Edits to a nanobody directed at TonB

The target was the energy transducer TonB from Erythrobacter sp. EC-HK427, possibly a single domain of it: MASPLDTQSLATRIIGSYPSQAMRAGQEGTVGVQVTISTTGSVTRCVVTSSSGYPILDAAACDVMERHAVFAPARNRAGDPVEGLFSTSVTYALD

The starting nanobody, numbered sequentially like the target, was: QVQLQESGGGLVQPGGSLTLSCAASGYIFGIGAIGWFRQAPGKENEGVAAINLFDGSTTYADSVKGRFTISRDNAKDTVYLRMNSLKPEDTAIYYCASARVGLGSPSARKYWGQGTQVTVSS

The two are predicted to dock like this:
């Protein structure tokens, strides 16, 4: 199972991902995503599994995962790295 | 926990100026930007300006570009909205709000204060 290597760095990068136009339009919500993790731990694909209701937020969540997330790759029983999946959500809130 | 408190509103003549303050108390963790919003009677809430707390970049609604300036102090505890060339259309209650992004479900405390009234009239 792939797992995040540096959740602090990812959390910091995600904080800056709120699109300015969505913020000014008062758009908020939670984007469910599933990412594909390569054998080297990089994200090679991101799919929105649960939309926030706003395409700009949905795109921002996948963009930040693809650009900045780093994972420990999944491993088979022999210990070899294999392609893996990781599911999470990104929440955009105004308060 | 974080609280945002608006101040600086008032009555001003058209063409006048006013500066609003958004004071933050408590340590802000997970907050990427602070924005100013306004609501006039019978109208929808409108975002007017925002400042990104990481890189200092700013954005403005078209209706206020060139007239309003958002800024923050070096201590990072207060954000200002300097409003010049005020028009009657700017009359509204002004609110500041934090923009937060986090992994997983939100656990943030909601803080929408009472706002600060700006009235532009002759």
């Amino acid at each position: 199972m792939a797992s995040p290597l540096d959740t602090q760095s990812l959390a910091t990068r995600i904080i800056g991902s709120y699109p300015s136009q969505a913020m000014r339009a008062g758009q908020e919500g939670t984007v469910g995503v599933q990412v594909t993790i390569s054998t080297t731990g990089s994200v090679t694909r991101c799919v929105v599994t649960s939309s926030s209701g706003y395409p700009i937020l949905d795109a921002a969540a996948c963009d930040v995962m693809e650009r900045h997330a780093v994972f420990a790759p999944a491993r088979n029983r022999a210990g070899d790295p294999v392609e893996g999946l990781f599911s999470t959500s990104v929440t955009y809130a105004l308060d | 926990q974080v609280q945002l408190q608006e101040s600086g509103g008032g009555l001003v003549q058209p063409g006048g100026s006013l500066t609003l303050s958004c004071a933050a108390s408590g340590y802000i963790f997970g907050i990427g930007a602070i924005g100013w919003f306004r609501q006039a009677p019978g109208k929808e809430n409108e975002g007017v300006a925002a400042i990104n707390l990481f890189d200092g970049s700013t954005t403005y609604a078209d209706s206020v570009k060139g007239r309003f300036t958002i800024s923050r102090d070096n201590a990072k505890d207060t954000v200002y909205l300097r409003m010049n060339s005020l028009k009657p259309e700017d009359t509204a209650i002004y609110y500041c709000a934090s923009a937060r992004v986090g992994l997983g479900s939100p656990s943030a405390r909601k803080y929408w204060g009472q706002g600060t009234q700006v009235t532009v009239s002759s």

All structures and outcomes described here were computed, and none was measured.

Mutant 1. The Gly102→Phe variant of the binder was predicted to gain affinity. Gly102, in CDR3, had paired with the target's strand through a backbone hydrogen bond to Thr91. Phenylalanine kept that bond and also packed against Thr91. The ring probably helped by covering strand surface that glycine left bare. This mutant became the running best.

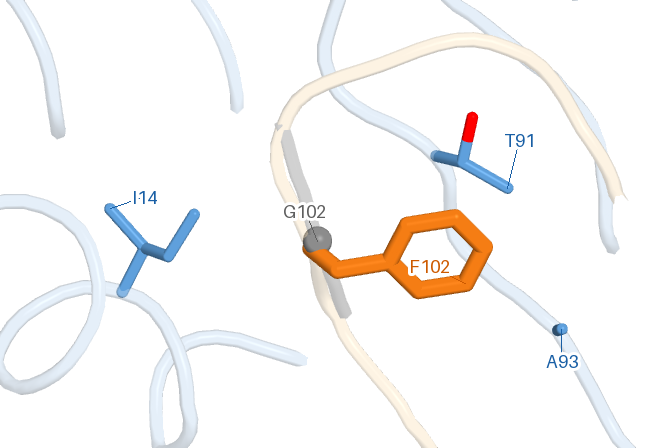
Gly102→Phe beside target Ile14, Thr91 and Ala93, with the old side chain gray, the new one orange and target residues blue. In every panel, a dashed line is a polar contact in that particular model; only those that persist from model to model count as bonds in the text.

Mutant 2. The predicted effect of Lys110→Asn on affinity was beneficial. This CDR3 lysine had formed a salt bridge with target Glu28, hydrogen-bonded to the Leu94 backbone and packed against Leu94 and Asp95. Asparagine retained only the Asp95 packing, adding a bond to that residue from its own backbone. Meanwhile, binder Arg109 gained a salt bridge with target Asp95, and binder Trp112 settled against Leu94. The shorter side chain may have made room for these neighbors. The edit was carried forward.

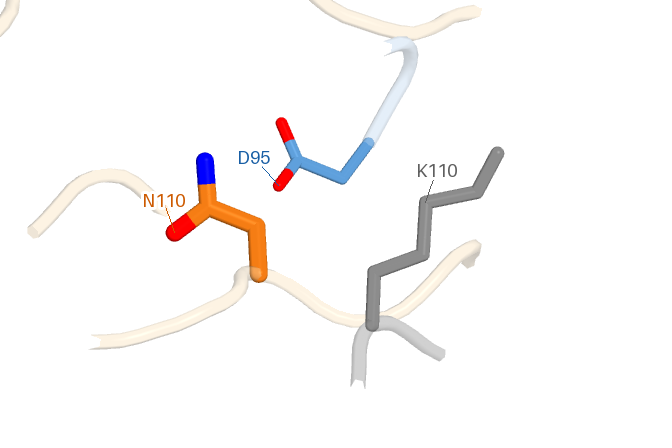
Lys110→Asn near target Asp95, with the old binder laid onto the new pose.

Mutant 3. With Ile31→Pro + Leu103→Ile + Gly104→Lys, the binder was predicted to bind much worse. Position 31, in CDR1, grazed target Ile15 both before and after. In CDR3, Leu103 had rested on Leu10, Ala11 and Ile14 of a target helix, whereas isoleucine reached Ile14 and Thr88. Lys104 kept glycine's backbone pairing with target Ser89 but lost the bond to Thr91. The pose shifted, and binder Pro106 also left Thr91. No single edit could be blamed, and all were dropped.

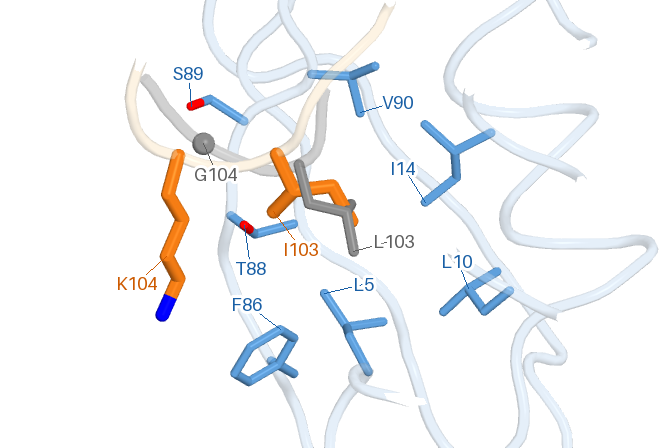
Leu103→Ile + Gly104→Lys among target residues including Leu10, Ile14, Thr88 and Ser89.

Mutant 4. Judged against the running best, Leu103→Val conferred greatly diminished predicted binding. The valine mutant could not be placed reliably on the target, so its contacts were unknown. Valine is shorter than leucine and branches next to the backbone, and it plausibly could not fill the hydrophobic site at target Leu10, Ala11 and Ile14. Leucine stayed.

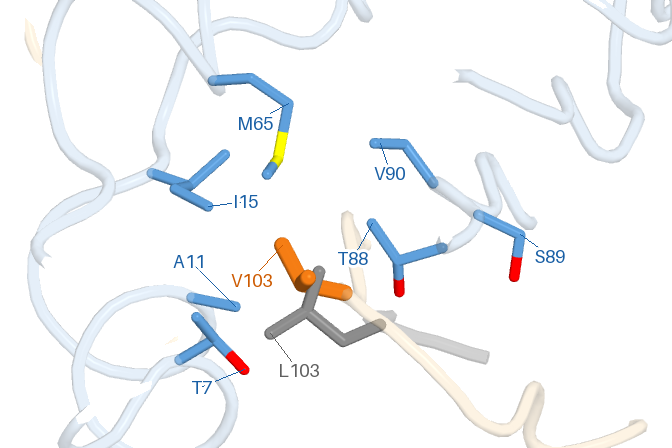
Leu103→Val with target residues including Thr7, Ala11, Ile15 and Val90.

Mutant 5. The Val101→Phe variant was predicted to lose much of its affinity. This CDR3 valine had nestled among target Ile14, Tyr18 and Tyr92, where helix, loop and strand come together. With phenylalanine, no trustworthy model of the complex emerged. The site was probably too confined for a ring, and the edit was discarded.

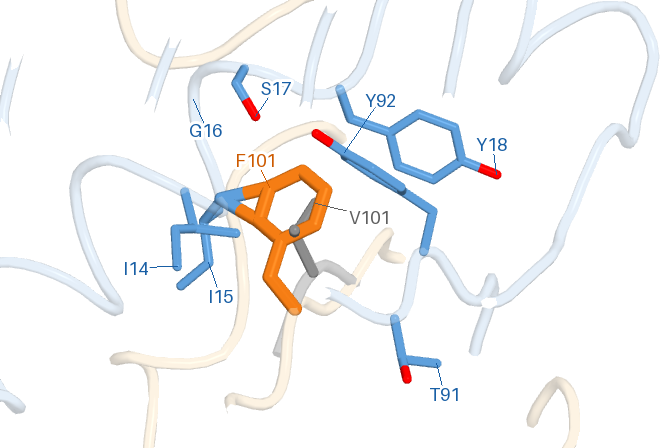
Val101→Phe with target residues including Ile14, Ile15, Tyr18 and Tyr92.

Mutant 6. For Gly30→Leu, the expected effect on affinity was favorable. Both residues only brushed target Ile15 from CDR1. Elsewhere, binder Tyr60 gained a backbone hydrogen bond to target Arg24 and binder Arg109 packed on Ala93, while binder Phe37 and Thr59 lost their packing on Leu94 and Ser20, respectively. The contacts offered no clear explanation, though replacing glycine may have steadied the loop. This mutant became the running best.

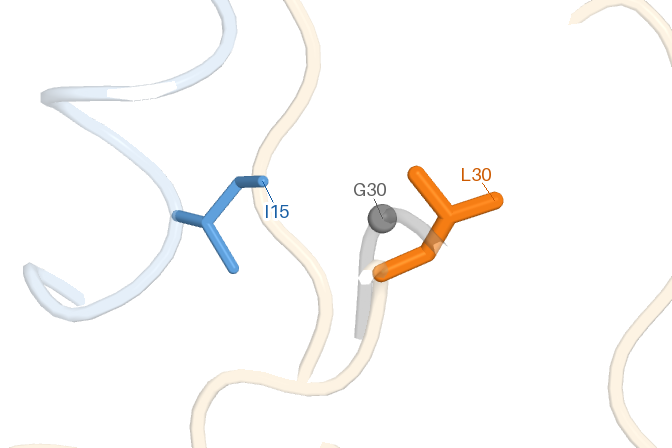
Gly30→Leu near target Ile15.

Mutant 7. The Thr59→Asn variant was predicted to bind about as well as the running best. In CDR2, threonine had made only glancing contact with target Ser20 and Arg24. Asparagine packed on Ser20, Gln21 and Arg24 and hydrogen-bonded to Arg24, a natural role for an amide on a polar helix face. However, binder Tyr60 lost its bond to Arg24, and binder Ala33 and Arg109 lost packing. Gains and losses apparently balanced, and the running best was unchanged.

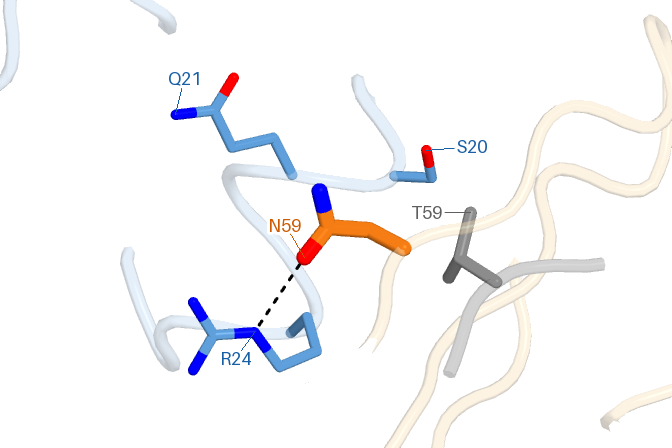
Thr59→Asn facing target Ser20, Gln21 and Arg24.

Mutant 8. Relative to the running best, Phe102→Leu weakened predicted binding. Leucine preserved the backbone pairing with target Thr91 but, like the original glycine, did not pack against it. Binder Arg109 also lost its contacts with target Glu28 and Ala93. Hydrophobicity alone thus seemed insufficient here, with a broad, flat ring better suited to the strand surface. Phenylalanine was retained.

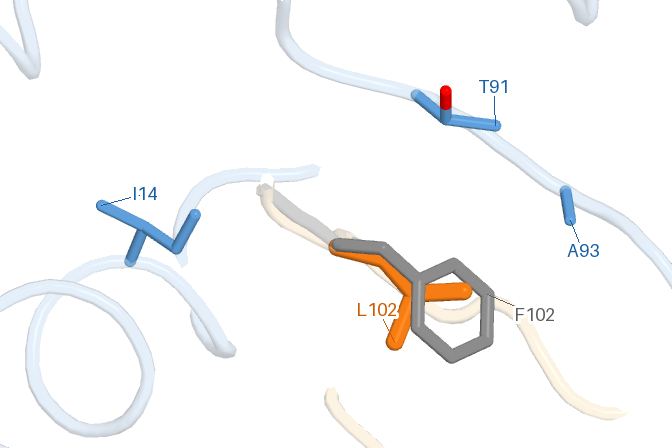
Phe102→Leu beside target Ile14, Thr91 and Ala93.

Mutant 9. The Arg109→Tyr variant suffered a large loss of predicted affinity. This CDR3 arginine had formed salt bridges with target Glu28 and Asp95, hydrogen-bonded to the Leu94 backbone and packed on Ala93. The tyrosine mutant yielded no dependable pose. A neutral, rigid ring presumably could not replace a long, positively charged side chain between acidic residues, and arginine stayed.

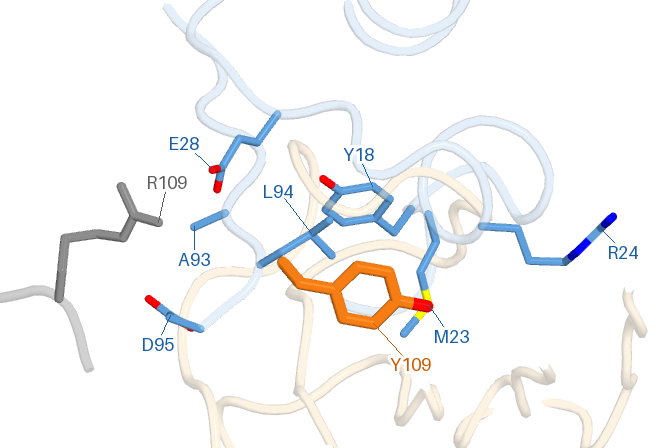
Arg109→Tyr with target residues including Glu28, Ala93, Leu94 and Asp95, the variant laid onto the earlier design's pose.

Mutant 10. The computed effect of Gly32→Ala on affinity was detrimental. This CDR1 glycine had lain at the fringe of target Ile15 and Gly16. Alanine packed on Ile15, but binder Asn52 lost its hydrogen bond to the Gly16 backbone. The methyl group may have disturbed a polar arrangement without supplying a bond of its own. The edit was not kept.

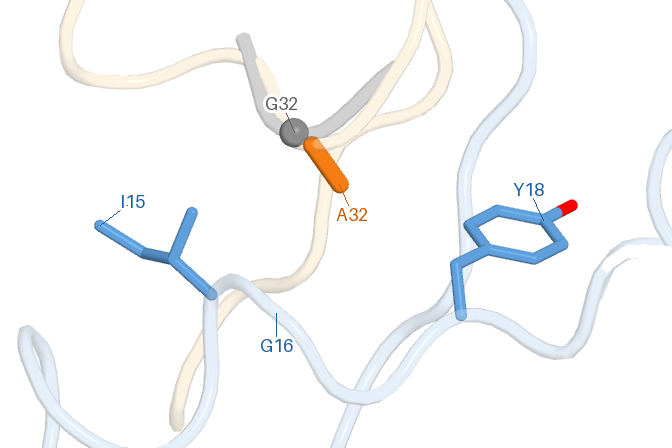
Gly32→Ala near target Ile15, Gly16 and Tyr18.

Mutant 11. The Ile31→Thr variant was predicted to bind far worse. Isoleucine had only skimmed target Ile15, and threonine made no lasting contact. Binder Asn52 and Tyr60 lost their hydrogen bonds to target Gly16 and Arg24, and binder Leu103 slipped off Ala11. So slight a direct contact could hardly explain the penalty, which suggested that isoleucine supported the shape of the binding loops. It remained in place.

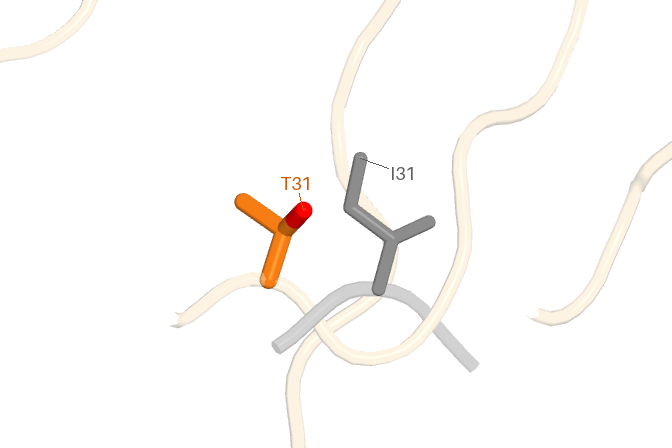
Ile31→Thr, with no target residue close enough to be drawn.

Mutant 12. Judged against the running best, Gly32→Ser + Thr59→Asn + Tyr111→His conferred improved predicted binding. Where glycine had scarcely reached the target, Ser32 hydrogen-bonded to the backbone at Ile15 and Tyr18 and packed on Gly16. Asn59 again engaged target Ser20, Gln21 and Arg24, while position 111, in CDR3, made no steady contact with either side chain. Binder Asn52 also gained a bond to the Tyr18 backbone. The serine hydroxyl, which alanine lacked, was a plausible contributor, and Asn59 alone had been neutral, but neither Ser32 nor His111 was tested separately. All three edits were carried forward.

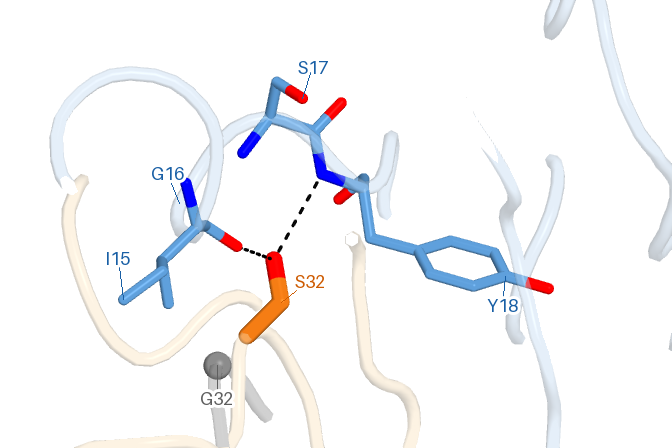
Gly32→Ser beside target Ile15, Gly16, Ser17 and Tyr18.

Mutant 13. The Ala97→Phe variant was expected to lose affinity. At the base of CDR3, alanine had sat just within reach of target Met23 and Asp95. Phenylalanine packed on Met23 and Leu94, but binder Phe37 lost Met23, and binder Ser32 lost its bond to the Tyr18 backbone and its packing on Gly16. The ring seemingly made its contacts at the expense of existing ones, and it was rejected.

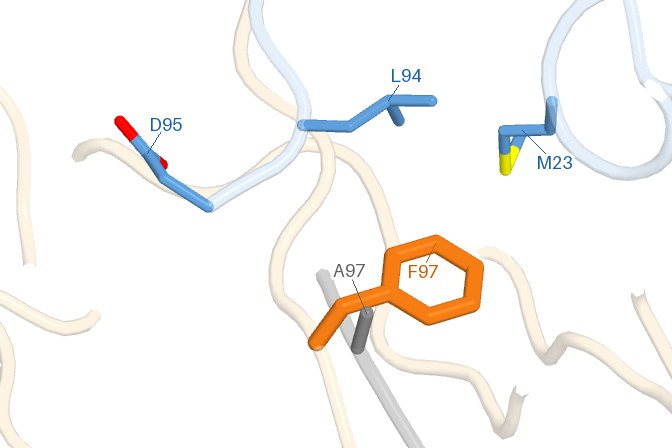
Ala97→Phe near target Met23, Leu94 and Asp95.

Mutant 14. The predicted effect of Asn59→Leu on affinity was strongly detrimental. Leucine packed on the same target residues, Ser20, Gln21 and Arg24, but could not hydrogen-bond to Arg24. Binder Ala50 also lost contact with Arg24, and binder Asn52 lost its bond to Gly16. Since threonine had served about as well as asparagine with little contact, the penalty probably reflected a nonpolar group pressed against a polar surface as well as the missing bond. Asparagine stayed.

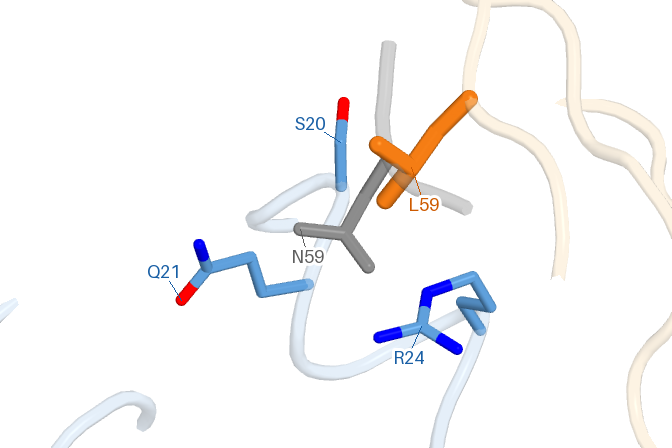
Asn59→Leu facing target Ser20, Gln21 and Arg24.

Mutant 15. With Ala50→Thr, the binder was predicted to bind essentially no differently. Both residues packed on target Met23 and Arg24 from CDR2. Binder Arg109 and Trp112 gained polar contacts at the end of the target strand, while binder Asn52 and Ser57 lost bonds to Tyr18 and Ser20. The site appeared to tolerate a slightly larger residue without rewarding it, and alanine was retained.

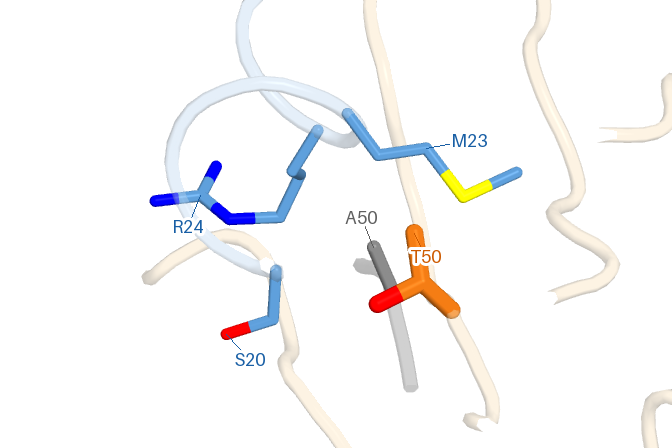
Ala50→Thr beside target Ser20, Met23 and Arg24.

Mutant 16. Compared with the running best, Leu103→Tyr diminished predicted binding. Tyrosine kept leucine's contacts with target Leu10 and Ile14 but exchanged Ala11 for Thr88. Together with the valine result, this suggested a site that selected for leucine's shape, with neither a shorter nor a bulkier residue fitting as well. The edit was dropped.

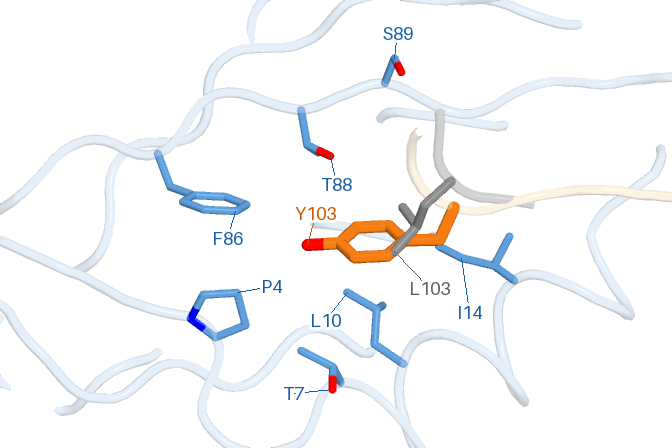
Leu103→Tyr among target residues including Leu10, Ile14, Phe86 and Thr88.

Mutant 17. The Val101→Ile variant was predicted to lose affinity. Valine had packed on target Ile14, Ile15, Tyr18 and Tyr92, and isoleucine traded Ile15 for Ser17. The penalty was milder than with phenylalanine, consistent with a snug pocket in which even one extra carbon altered the fit. Valine was kept.

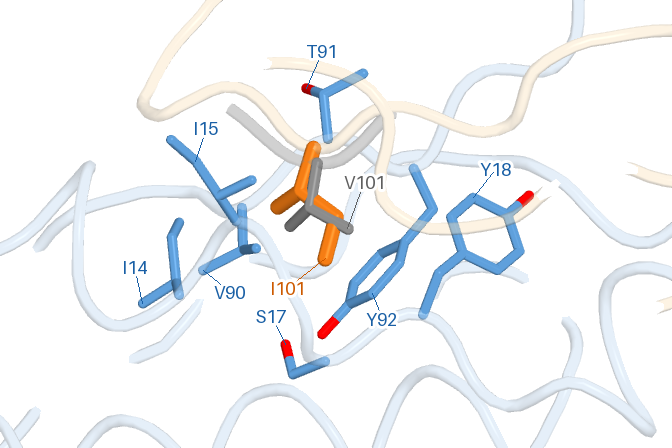
Val101→Ile among target residues including Ile14, Ile15, Ser17, Tyr18 and Tyr92.

The best design overall was mutant 12, which carried Gly30→Leu + Gly32→Ser + Thr59→Asn + Gly102→Phe + Lys110→Asn + Tyr111→His. It was predicted to bind far better than the starting nanobody, with a confidently modelled interface.

Its sequence was: QVQLQESGGGLVQPGGSLTLSCAASGYIFLISAIGWFRQAPGKENEGVAAINLFDGSTNYADSVKGRFTISRDNAKDTVYLRMNSLKPEDTAIYYCASARVFLGSPSARNHWGQGTQVTVSS

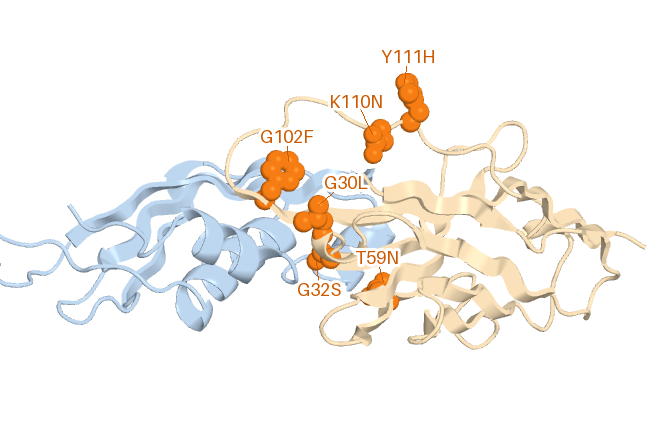
The whole final complex, with the target pale blue, the binder pale orange and side chains that differ from the start shown as orange spheres.

Against this target, the predictions favored a CDR3 whose backbone, at binder positions 98, 100, 102 and 104, paired with the target strand from Ser89 to Asp95. Its side chains needed particular shapes: a compact valine at 101 against target Ile14, Ile15, Tyr18 and Tyr92, an aromatic ring at 102 over Thr91, and leucine at 103 against Leu10, Ala11 and Ile14. Near the acidic end of the strand, binder Arg100 formed a salt bridge with Asp95, and asparagine was preferred to lysine at 110. Arginine was preferred to tyrosine at 109, although its contacts varied between models.

Outside CDR3, the predictions favored leucine over glycine at binder position 30, isoleucine at 31 and a small polar residue at 59, facing target Ser20, Gln21 and Arg24. Binder Ser32 and Asn52 bonded to the target backbone between Ile15 and Tyr18, though serine was favored only as part of a combination. Small residues at binder positions 33, 50 and 99, along with Phe37, surrounded target Met23. The changes to avoid were added bulk at 97 or 101, a shorter or larger residue at 103, loss of the ring at 102 or the charge at 109, threonine at 31, and nonpolar replacements at 32 or 59.